# Mutations in a nanobody directed at a Paenibacillus acyltransferase

The target was an acyltransferase from Paenibacillus.

Target sequence: MTAKWKRKIAGSIKRFLDYYTKDQTMDDKIAKLRKSGMTIGSNVFIYDSMFDAVYPWLITIGNHCTLTRTEILTHDDSLVLINGRRYVAPVNIGDYVFIGRGSIIMPGVTIGSRVIVGSGSIVTKDVADGSVVAGNPAKVIGTVDDVVRKREAGNQLIPYRMKSNLVENDEDEAIAMFVRSWKESNYKSWDLKAN

Starting nanobody, the first template: QVQLQESGGGLVQPGGSLRLSCAASGSTSSIIDMGWYRQVPGKERELVATITTKGFTNFADSARGRFTISRGNAKNTVYLQMNNLKPEDTAVYYCWSKSYFPKPPQTWGQGTQVTVSS

In silico complex, binder last:
């Protein structure tokens, strides 16, 4: 049996185990993260993200946050071979924070409330309330209020509700929601605060 | 370890105010965050407010705009000022702290009852 065959079998076993151990709802996922020591508020949605496994209790996330393929770090070993010491620092995230896919939050960062972190950003410094930041290192590129005004002026916003079901086929539901949203928009029944 | 002692709870009428205090003692230099959770019988504890050593604050939706949290440096004390209290704010309020090390990283006070009733 070649090494290629062994890796294929191991990959199949891993996919099987991941399916049966996968959290079924966002509530279950959040409960597990809290049990690991993280502080997490209400109405938080975490998709495909990774959290520092060594010091999870150093991570605080407020209310109404969405993290998409986000990595949060609370330690840094870059000096270990120089002086035998590890940097350790907490990460705090406020309320109404959206973190775009592929972003990394460095140890010691405090992100305020009403913040958008652009996809693929490396956040190395504190982010003030109401800011939009992006890049590596992330820099302020605007405000959340400006983004809201721009999108509203362009008629680019539709009602949407974050999904808590992690295992069902989201593609079919997303398509159905899109179709319903377009019909409602064309018949003038939309209200952003309805949800 | 860290020990937390709450005070300031009591009975208040709707629309009234209360100020909760929590004093930390013991290994206080390791404390990162302090704050308040509350619990209604039959429900899980829920976050009310937290404050970091940098003064950054987080609030539950039900508390935002009505409650403020502050930290006194001299005694490692945290204060929760609760204004415009409503009957649904009735709960046992627990002081909470989180530390760098060691496990368990979280510490809870004994709780203080807040009752909002006419």
């Amino acid at each position: 049996m070649t090494a290629k065959w062994k890796r294929k079998i191991a990959g199949s076993i891993k996919r099987f185990l991941d399916y049966y151990t996968k959290d079924q709802t966002m509530d279950d996922k959040i409960a597990k993260l809290r049990k690991s020591g993280m502080t997490i508020g209400s109405n938080v949605f975490i998709y495909d993200s990774m959290f520092d496994a060594v010091y999870p209790w150093l991570i605080t996330i407020g209310n109404h946050c969405t993290l998409t393929r986000t990595e949060i770090l609370t330690h840094d070993d870059s000096l270990v071979l120089i002086n035998g010491r590890r940097y350790v620092a907490p990460v705090n995230i406020g309320d109404y924070v959206f973190i775009g896919r592929g972003s990394i939050i460095m140890p010691g960062v405090t992100i305020g409330s009403r913040v958008i972190v652009g996809s693929g950003s490396i956040v190395t410094k504190d982010v003030a309330d109401g800011s939009v930041v992006a890049g590596n290192p992330a820099k302020v590129i605007g405000t959340v209020d400006d983004v809201v005004r721009k999108r509203e002026a362009g008629n680019q916003l539709i009602p949407y509700r974050m999904k808590s079901n992690l295992v069902e086929n989201d593609e079919d539901e997303a398509i159905a929601m899109f179709v319903r949203s377009w019909k409602e928009s064309n018949y003038k029944s939309w209200d952003l605060k309805a949800n | 370890q860290v020990q937390l002692q709450e005070s300031g709870g009591g009975l208040v009428q709707p629309g009234g105010s209360l100020r909760l205090s929590c004093a930390a003692s013991g290994s206080t230099s390791s404390i990162i965050d302090m704050g308040w959770y509350r619990q209604v019988p039959g429900k899980e504890r829920e976050l009310v407010a937290t404050i970091t050593t940098k003064g950054f604050t987080n609030f539950a939706d039900s508390a935002r705009g009505r409650f403020t949290i502050s930290r006194g440096n001299a005694k490692n004390t945290v204060y929760l000022q609760m204004n415009n209290l409503k009957p649904e704010d009735t709960a046992v309020y627990y002081c909470w702290s989180k530390s760098y090390f060691p496990k368990p990283p979280q510490t809870w006070g004994q709780g203080t009852q807040v009752t909002v009733s006419s």

All structures and outcomes were computed rather than measured, with each effect judged by comparing modelled interfaces.

## Y100Q

Binder Tyr100, in CDR3, lay against target Leu58, Val88 and Pro90, and its backbone hydrogen-bonded to target Trp57. The glutamine mutant ranked lower, and the template was kept. The model could not place the mutant reliably, perhaps because a polar amide was a poor partner for this nonpolar patch.

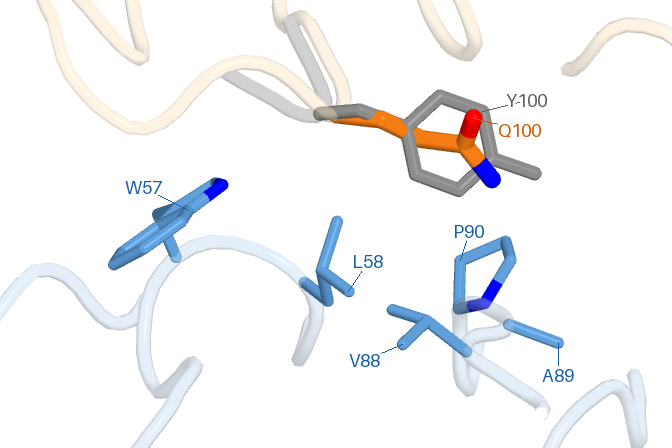
Y100Q, with the old side chain in gray, the new one in orange, and target Trp57, Leu58, Val88 and Pro90 in blue. The close-ups each come from a single predicted structure, whose polar contacts are dashed; only those that persist from model to model count as bonds in the text.

## T52N

Binder Thr52, in CDR2, only grazed target Asn92. Asparagine brought a predicted gain, and this mutant became the template.

The new side chain rested against target Asn92 and hydrogen-bonded to target Thr110. Binder Asp33 and the Phe59 backbone gained hydrogen bonds to target Asn92 and Asp95, respectively, while binder Trp96 met target Thr39. The benefit may have come as much from this wider adjustment as from the amide itself.

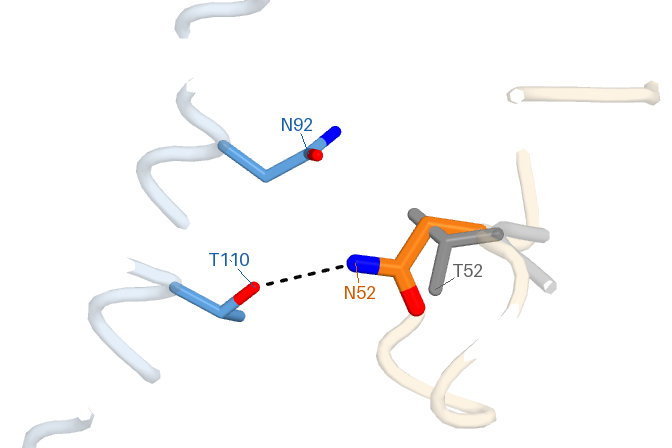
T52N beside target Asn92 and Thr110.

## I32L and D33Y

In the binder's CDR1, Ile32 contacted target Leu58 and Pro90, and Asp33 hydrogen-bonded to target Thr60 and Asn92. Mutating both was predicted to be severely damaging. No dependable complex emerged. A bulky ring may have fitted badly at the aspartate's polar site, although neither mutation was tested alone.

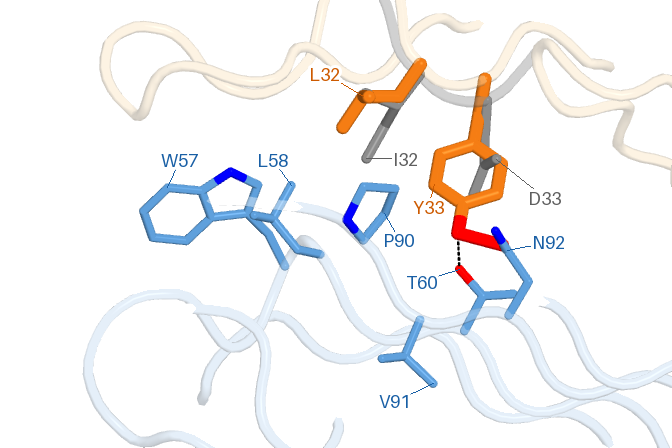
I32L and D33Y with target Leu58, Thr60, Pro90 and Asn92.

## D33N, Y100L and P105Y

This mutant altered binder Asp33, the partner of target Thr60 and Asn92, along with Tyr100 on the nonpolar patch and CDR3 Pro105 against target Trp57. Predicted affinity decreased sharply. With no reliable binding geometry, the loss could not be traced to any one mutation.

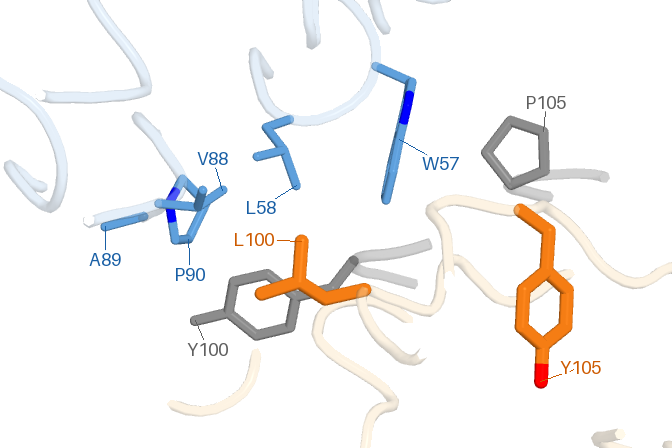
Y100L and P105Y near target Trp57, Leu58, Val88 and Pro90.

## Y100S

Serine replaced binder Tyr100, which still covered target Leu58, Val88 and Pro90. By the model, the mutant was far less likely to bind. Its placement was uncertain, but serine was probably too small and polar to cover these side chains.

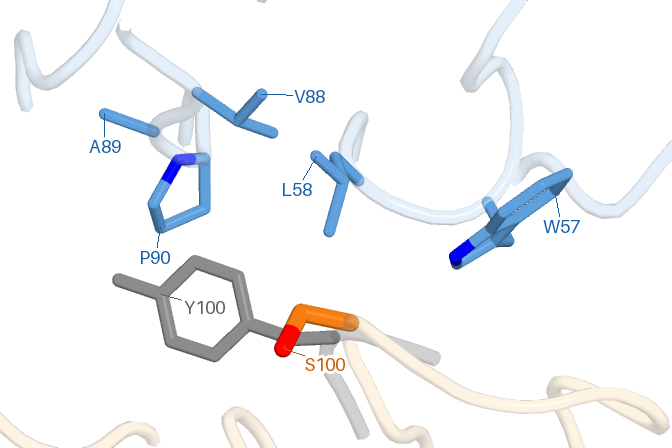
Y100S facing target Leu58, Val88 and Pro90.

## I32V, Y100L and F101S

Binder Ile32 and Tyr100 shared the target's nonpolar patch, while Phe101 in CDR3 only brushed target Trp57. Together the three mutations gave a large predicted gain and were carried forward.

Val32 touched target Pro90, and Leu100 contacted target Leu58 and Val88 without the former backbone bond to Trp57. Binder Asn58 gained a hydrogen bond to the target's Ile93 backbone, binder Asp61 gained one to target Ser42, and binder Phe56 met target Gly94. Some contacts with target Asp95 and Thr39 disappeared. Smaller side chains may have let the nanobody settle better while keeping the patch covered, but the credit belonged to the set.

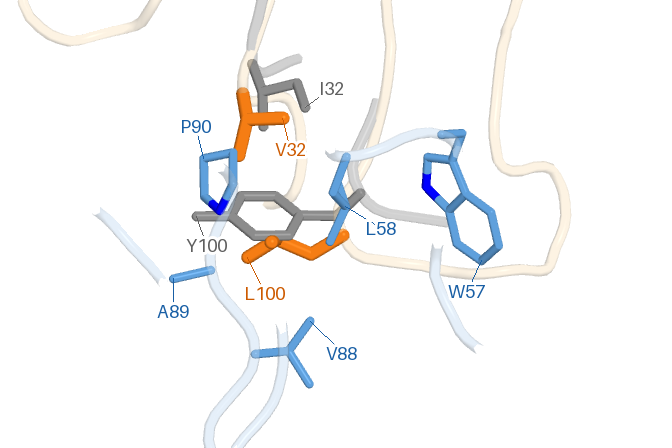
I32V and Y100L with target Leu58, Val88 and Pro90.

## N52H, F59S and S101W

Binder Asn52 hydrogen-bonded to target Asn92 and Thr110, the backbone of CDR2 Phe59 bonded to target Asn63, and Ser101 scarcely reached target Trp57. The triple mutant ranked far below the template and could not be positioned with confidence. Crowding by histidine or tryptophan was plausible, as was a cost from removing the phenylalanine ring.

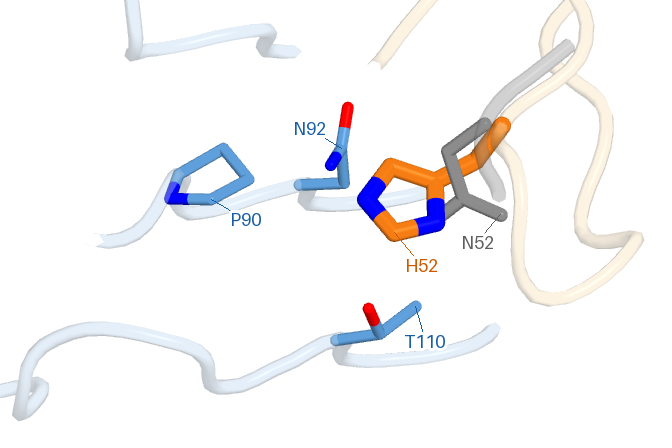
N52H near target Pro90, Asn92 and Thr110.

## V32F

Binder Val32, which rested on target Pro90, was enlarged to phenylalanine. The result was a predicted loss.

The ring reached target Trp57 and Leu58 as well as Pro90. However, binder Asp33 and CDR3 Lys98 lost their respective hydrogen bonds to target Asn92 and Thr60, and binder Leu100 left target Val88. The extra bulk apparently made its own contacts at the expense of its neighbours'.

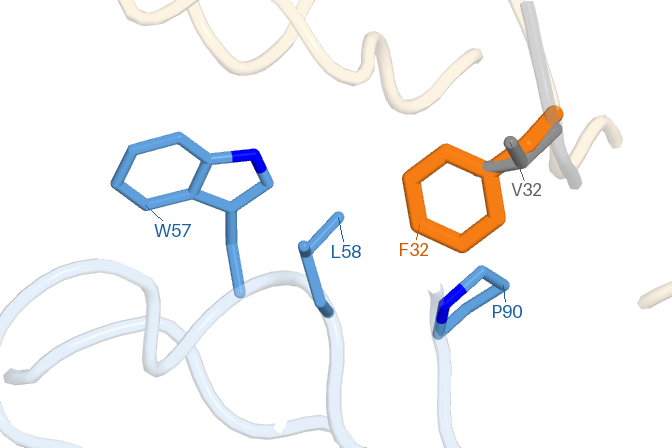
V32F with target Trp57, Leu58 and Pro90.

## V32F, T57K and P105Y

Binder Val32 and Pro105 touched target Pro90 and Trp57, respectively, whereas Thr57 in CDR2 had no persistent partner. This combination ranked lower than the template.

Phe32 again spread across target Trp57, Leu58 and Pro90, Tyr105 touched target Gly37 and Trp57, and Lys57 remained unengaged. Despite new contacts from binder Phe56 and Lys98, the same two hydrogen bonds were lost as with V32F alone, plus that from binder Asn52 to target Thr110. The repeated pattern suggested that Phe32 contributed to the loss.

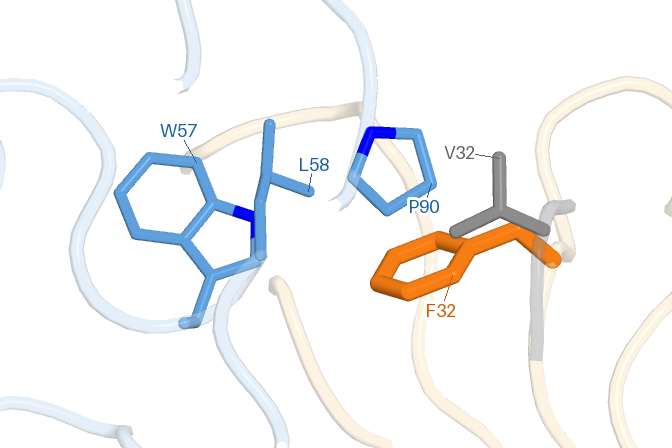
V32F in the triple mutant, beside target Trp57, Leu58 and Pro90.

## N52S and W96M

Binder Asn52 bonded to target Asn92 and Thr110, while Trp96, at the base of CDR3, made only glancing contact with target Thr39. Predicted affinity increased, and the double mutant became the template.

Ser52 hardly touched target Asn92, Met96 had no lasting contact, and binder Asn58 lost its bond to target Ile93. In exchange, binder framework Tyr37 hydrogen-bonded to target Thr39, and binder Phe56 extended onto target Asn92 and Ile93. One or both smaller residues may have made room for these neighbours. The Asn52 hydrogen bonds were evidently dispensable in this setting.

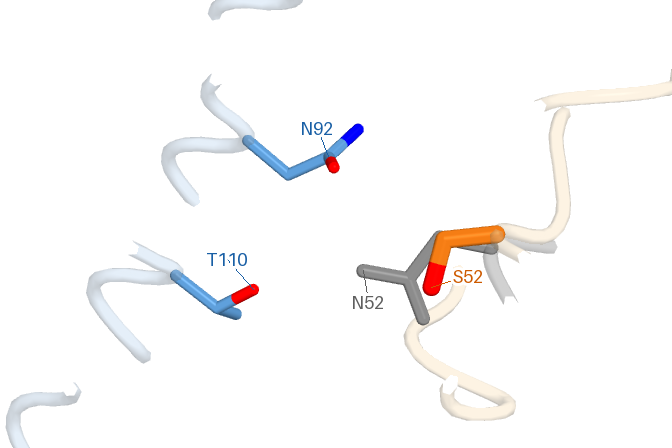
N52S beside target Asn92 and Thr110.

## D33T and S101G

Binder Asp33 hydrogen-bonded to target Asn92, and Ser101 lay at the fringe of target Trp57. The model rated the mutant less likely to bind.

Thr33 made no stable contact, and Gly101 only skimmed target Tyr55 and Trp57. New bonds formed to the target backbone, but binder Lys98 lost target Thr60, and binder Pro102 and Gln106 left target Trp57. Threonine probably could not stand in for the carboxylate, and glycine may also have loosened CDR3.

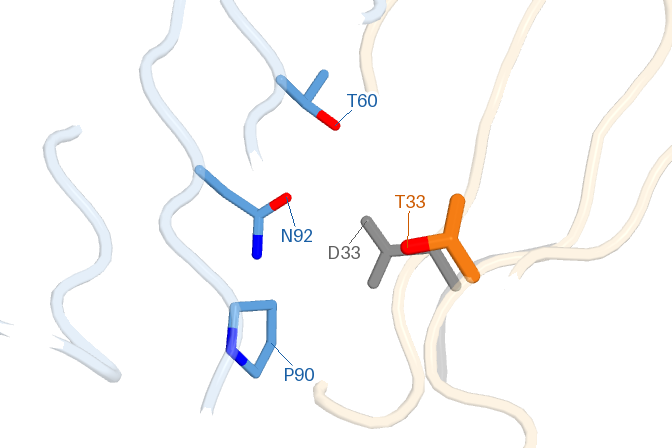
D33T with target Thr60, Pro90 and Asn92.

## N58L, S99I and P105Y

In the binder, CDR2 Asn58 lay against target Thr60, while CDR3 held target Trp57 through a Ser99 backbone hydrogen bond and contact with Pro105. The three mutations caused a large predicted loss. No trustworthy arrangement was found, so crowding by the bulkier side chains remained a conjecture.

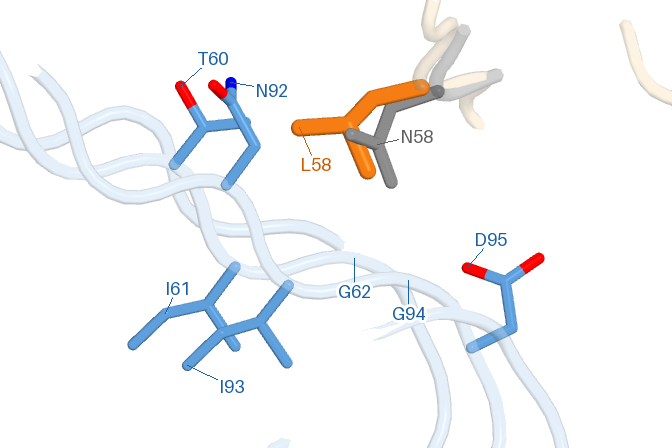
N58L, overlaid on the template's pose, near target Thr60, Asn92, Ile93 and Asp95.

## K54R, S101R and P105S

Binder Lys54, in CDR2, formed a salt bridge with target Asp126 and a hydrogen bond to the target's Gly108 backbone. Binder Pro105 rested on target Trp57, which Ser101 only brushed. The mutant ranked far lower, with no convincing binding mode to explain why. Arginine preserved the charge at position 54, but its shape or either CDR3 mutation could have been responsible.

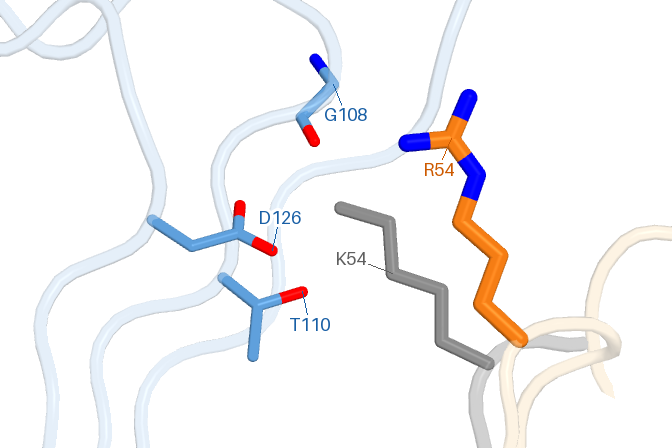
K54R, overlaid on the template's pose, with target Gly108, Thr110 and Asp126.

## L100P and P102V

Binder Leu100 contacted target Leu58 and Val88, and Pro102 leaned on target Trp57. This pair of CDR3 mutations was predicted to be highly damaging.

Pro100 kept the leucine's partners, but Val102 disengaged. The binder's Ser99 backbone and Asp33 also lost their bonds to target Trp57 and Asn92, respectively. Because proline restricts the backbone, moving it probably reshaped the loop.

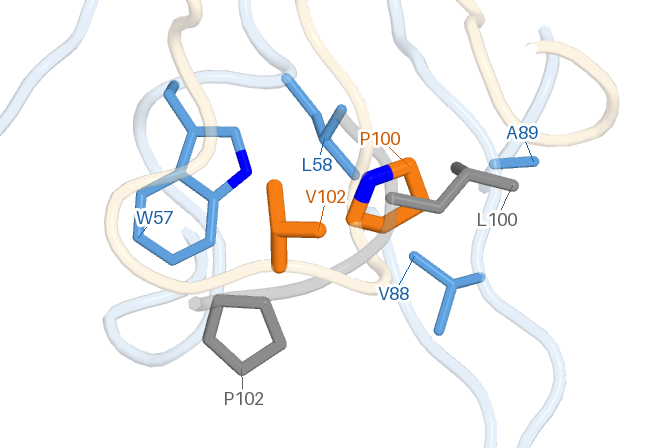
L100P and P102V with target Trp57, Leu58 and Val88.

## V32I and D33T

Binder Val32 touched target Pro90, and Asp33 bonded to target Asn92. With both mutated, predicted affinity decreased, and the template was retained.

Ile32 contacted target Leu58 instead, and Thr33 again lacked a steady partner. Bonds to the target backbone were gained, but binder Phe56, Lys98 and Gln106 lost target Gly112, Thr60 and Trp57, respectively. The resemblance to the other D33T mutant implicated the missing aspartate without isolating it.

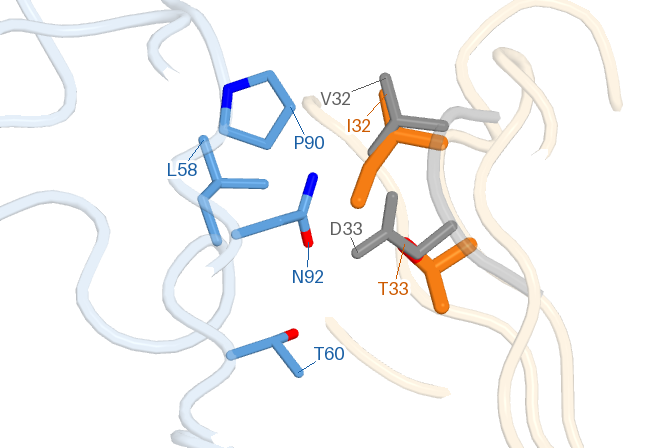
V32I and D33T with target Leu58, Thr60, Pro90 and Asn92.

## The final design: I32V, T52S, W96M, Y100L and F101S

The best design was the template established by N52S and W96M. It ranked far above the starting nanobody, and its interface was predicted with confidence.

Final sequence: QVQLQESGGGLVQPGGSLRLSCAASGSTSSIVDMGWYRQVPGKERELVATISTKGFTNFADSARGRFTISRGNAKNTVYLQMNNLKPEDTAVYYCMSKSLSPKPPQTWGQGTQVTVSS

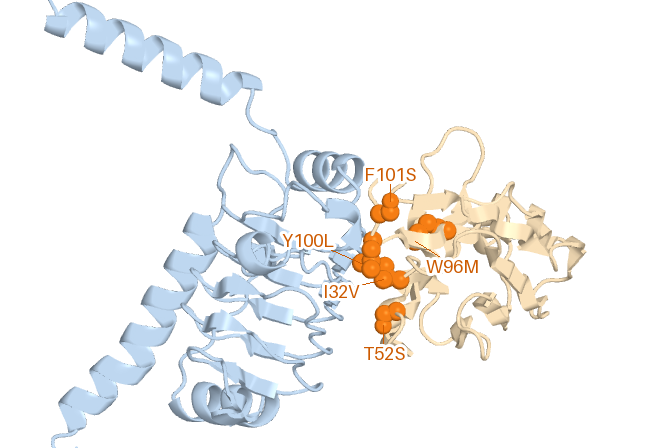
The final complex, with the target in pale blue, the binder in pale orange and the side chains changed from the start as orange spheres.

## What the target asked of a binder

At the target's Leu58, Val88 and Pro90 patch, the predictions favored moderately sized nonpolar side chains, represented by binder Val32 and Leu100. Around target Trp57, they favored a CDR3 that kept Lys98, the Ser99 backbone bond, Pro102 and Pro105.

Along the target's strands and adjoining loops, the preferred binder offered hydrogen-bonding side chains at Asp33, Tyr37 and Asp61, with a broad aromatic contact from Phe56. Binder Lys54 and Arg64 supplied positive charges for target Asp126 and Asp95. Most of these roles rested on modelled contacts rather than isolated mutations. Serine sufficed at binder positions 52 and 101.

The predictions argued against glutamine or serine at binder position 100 and phenylalanine at 32. Less directly, they disfavored replacing Asp33 or the CDR3 prolines. A larger side chain with more contacts of its own was a poor trade when neighbouring hydrogen bonds were lost.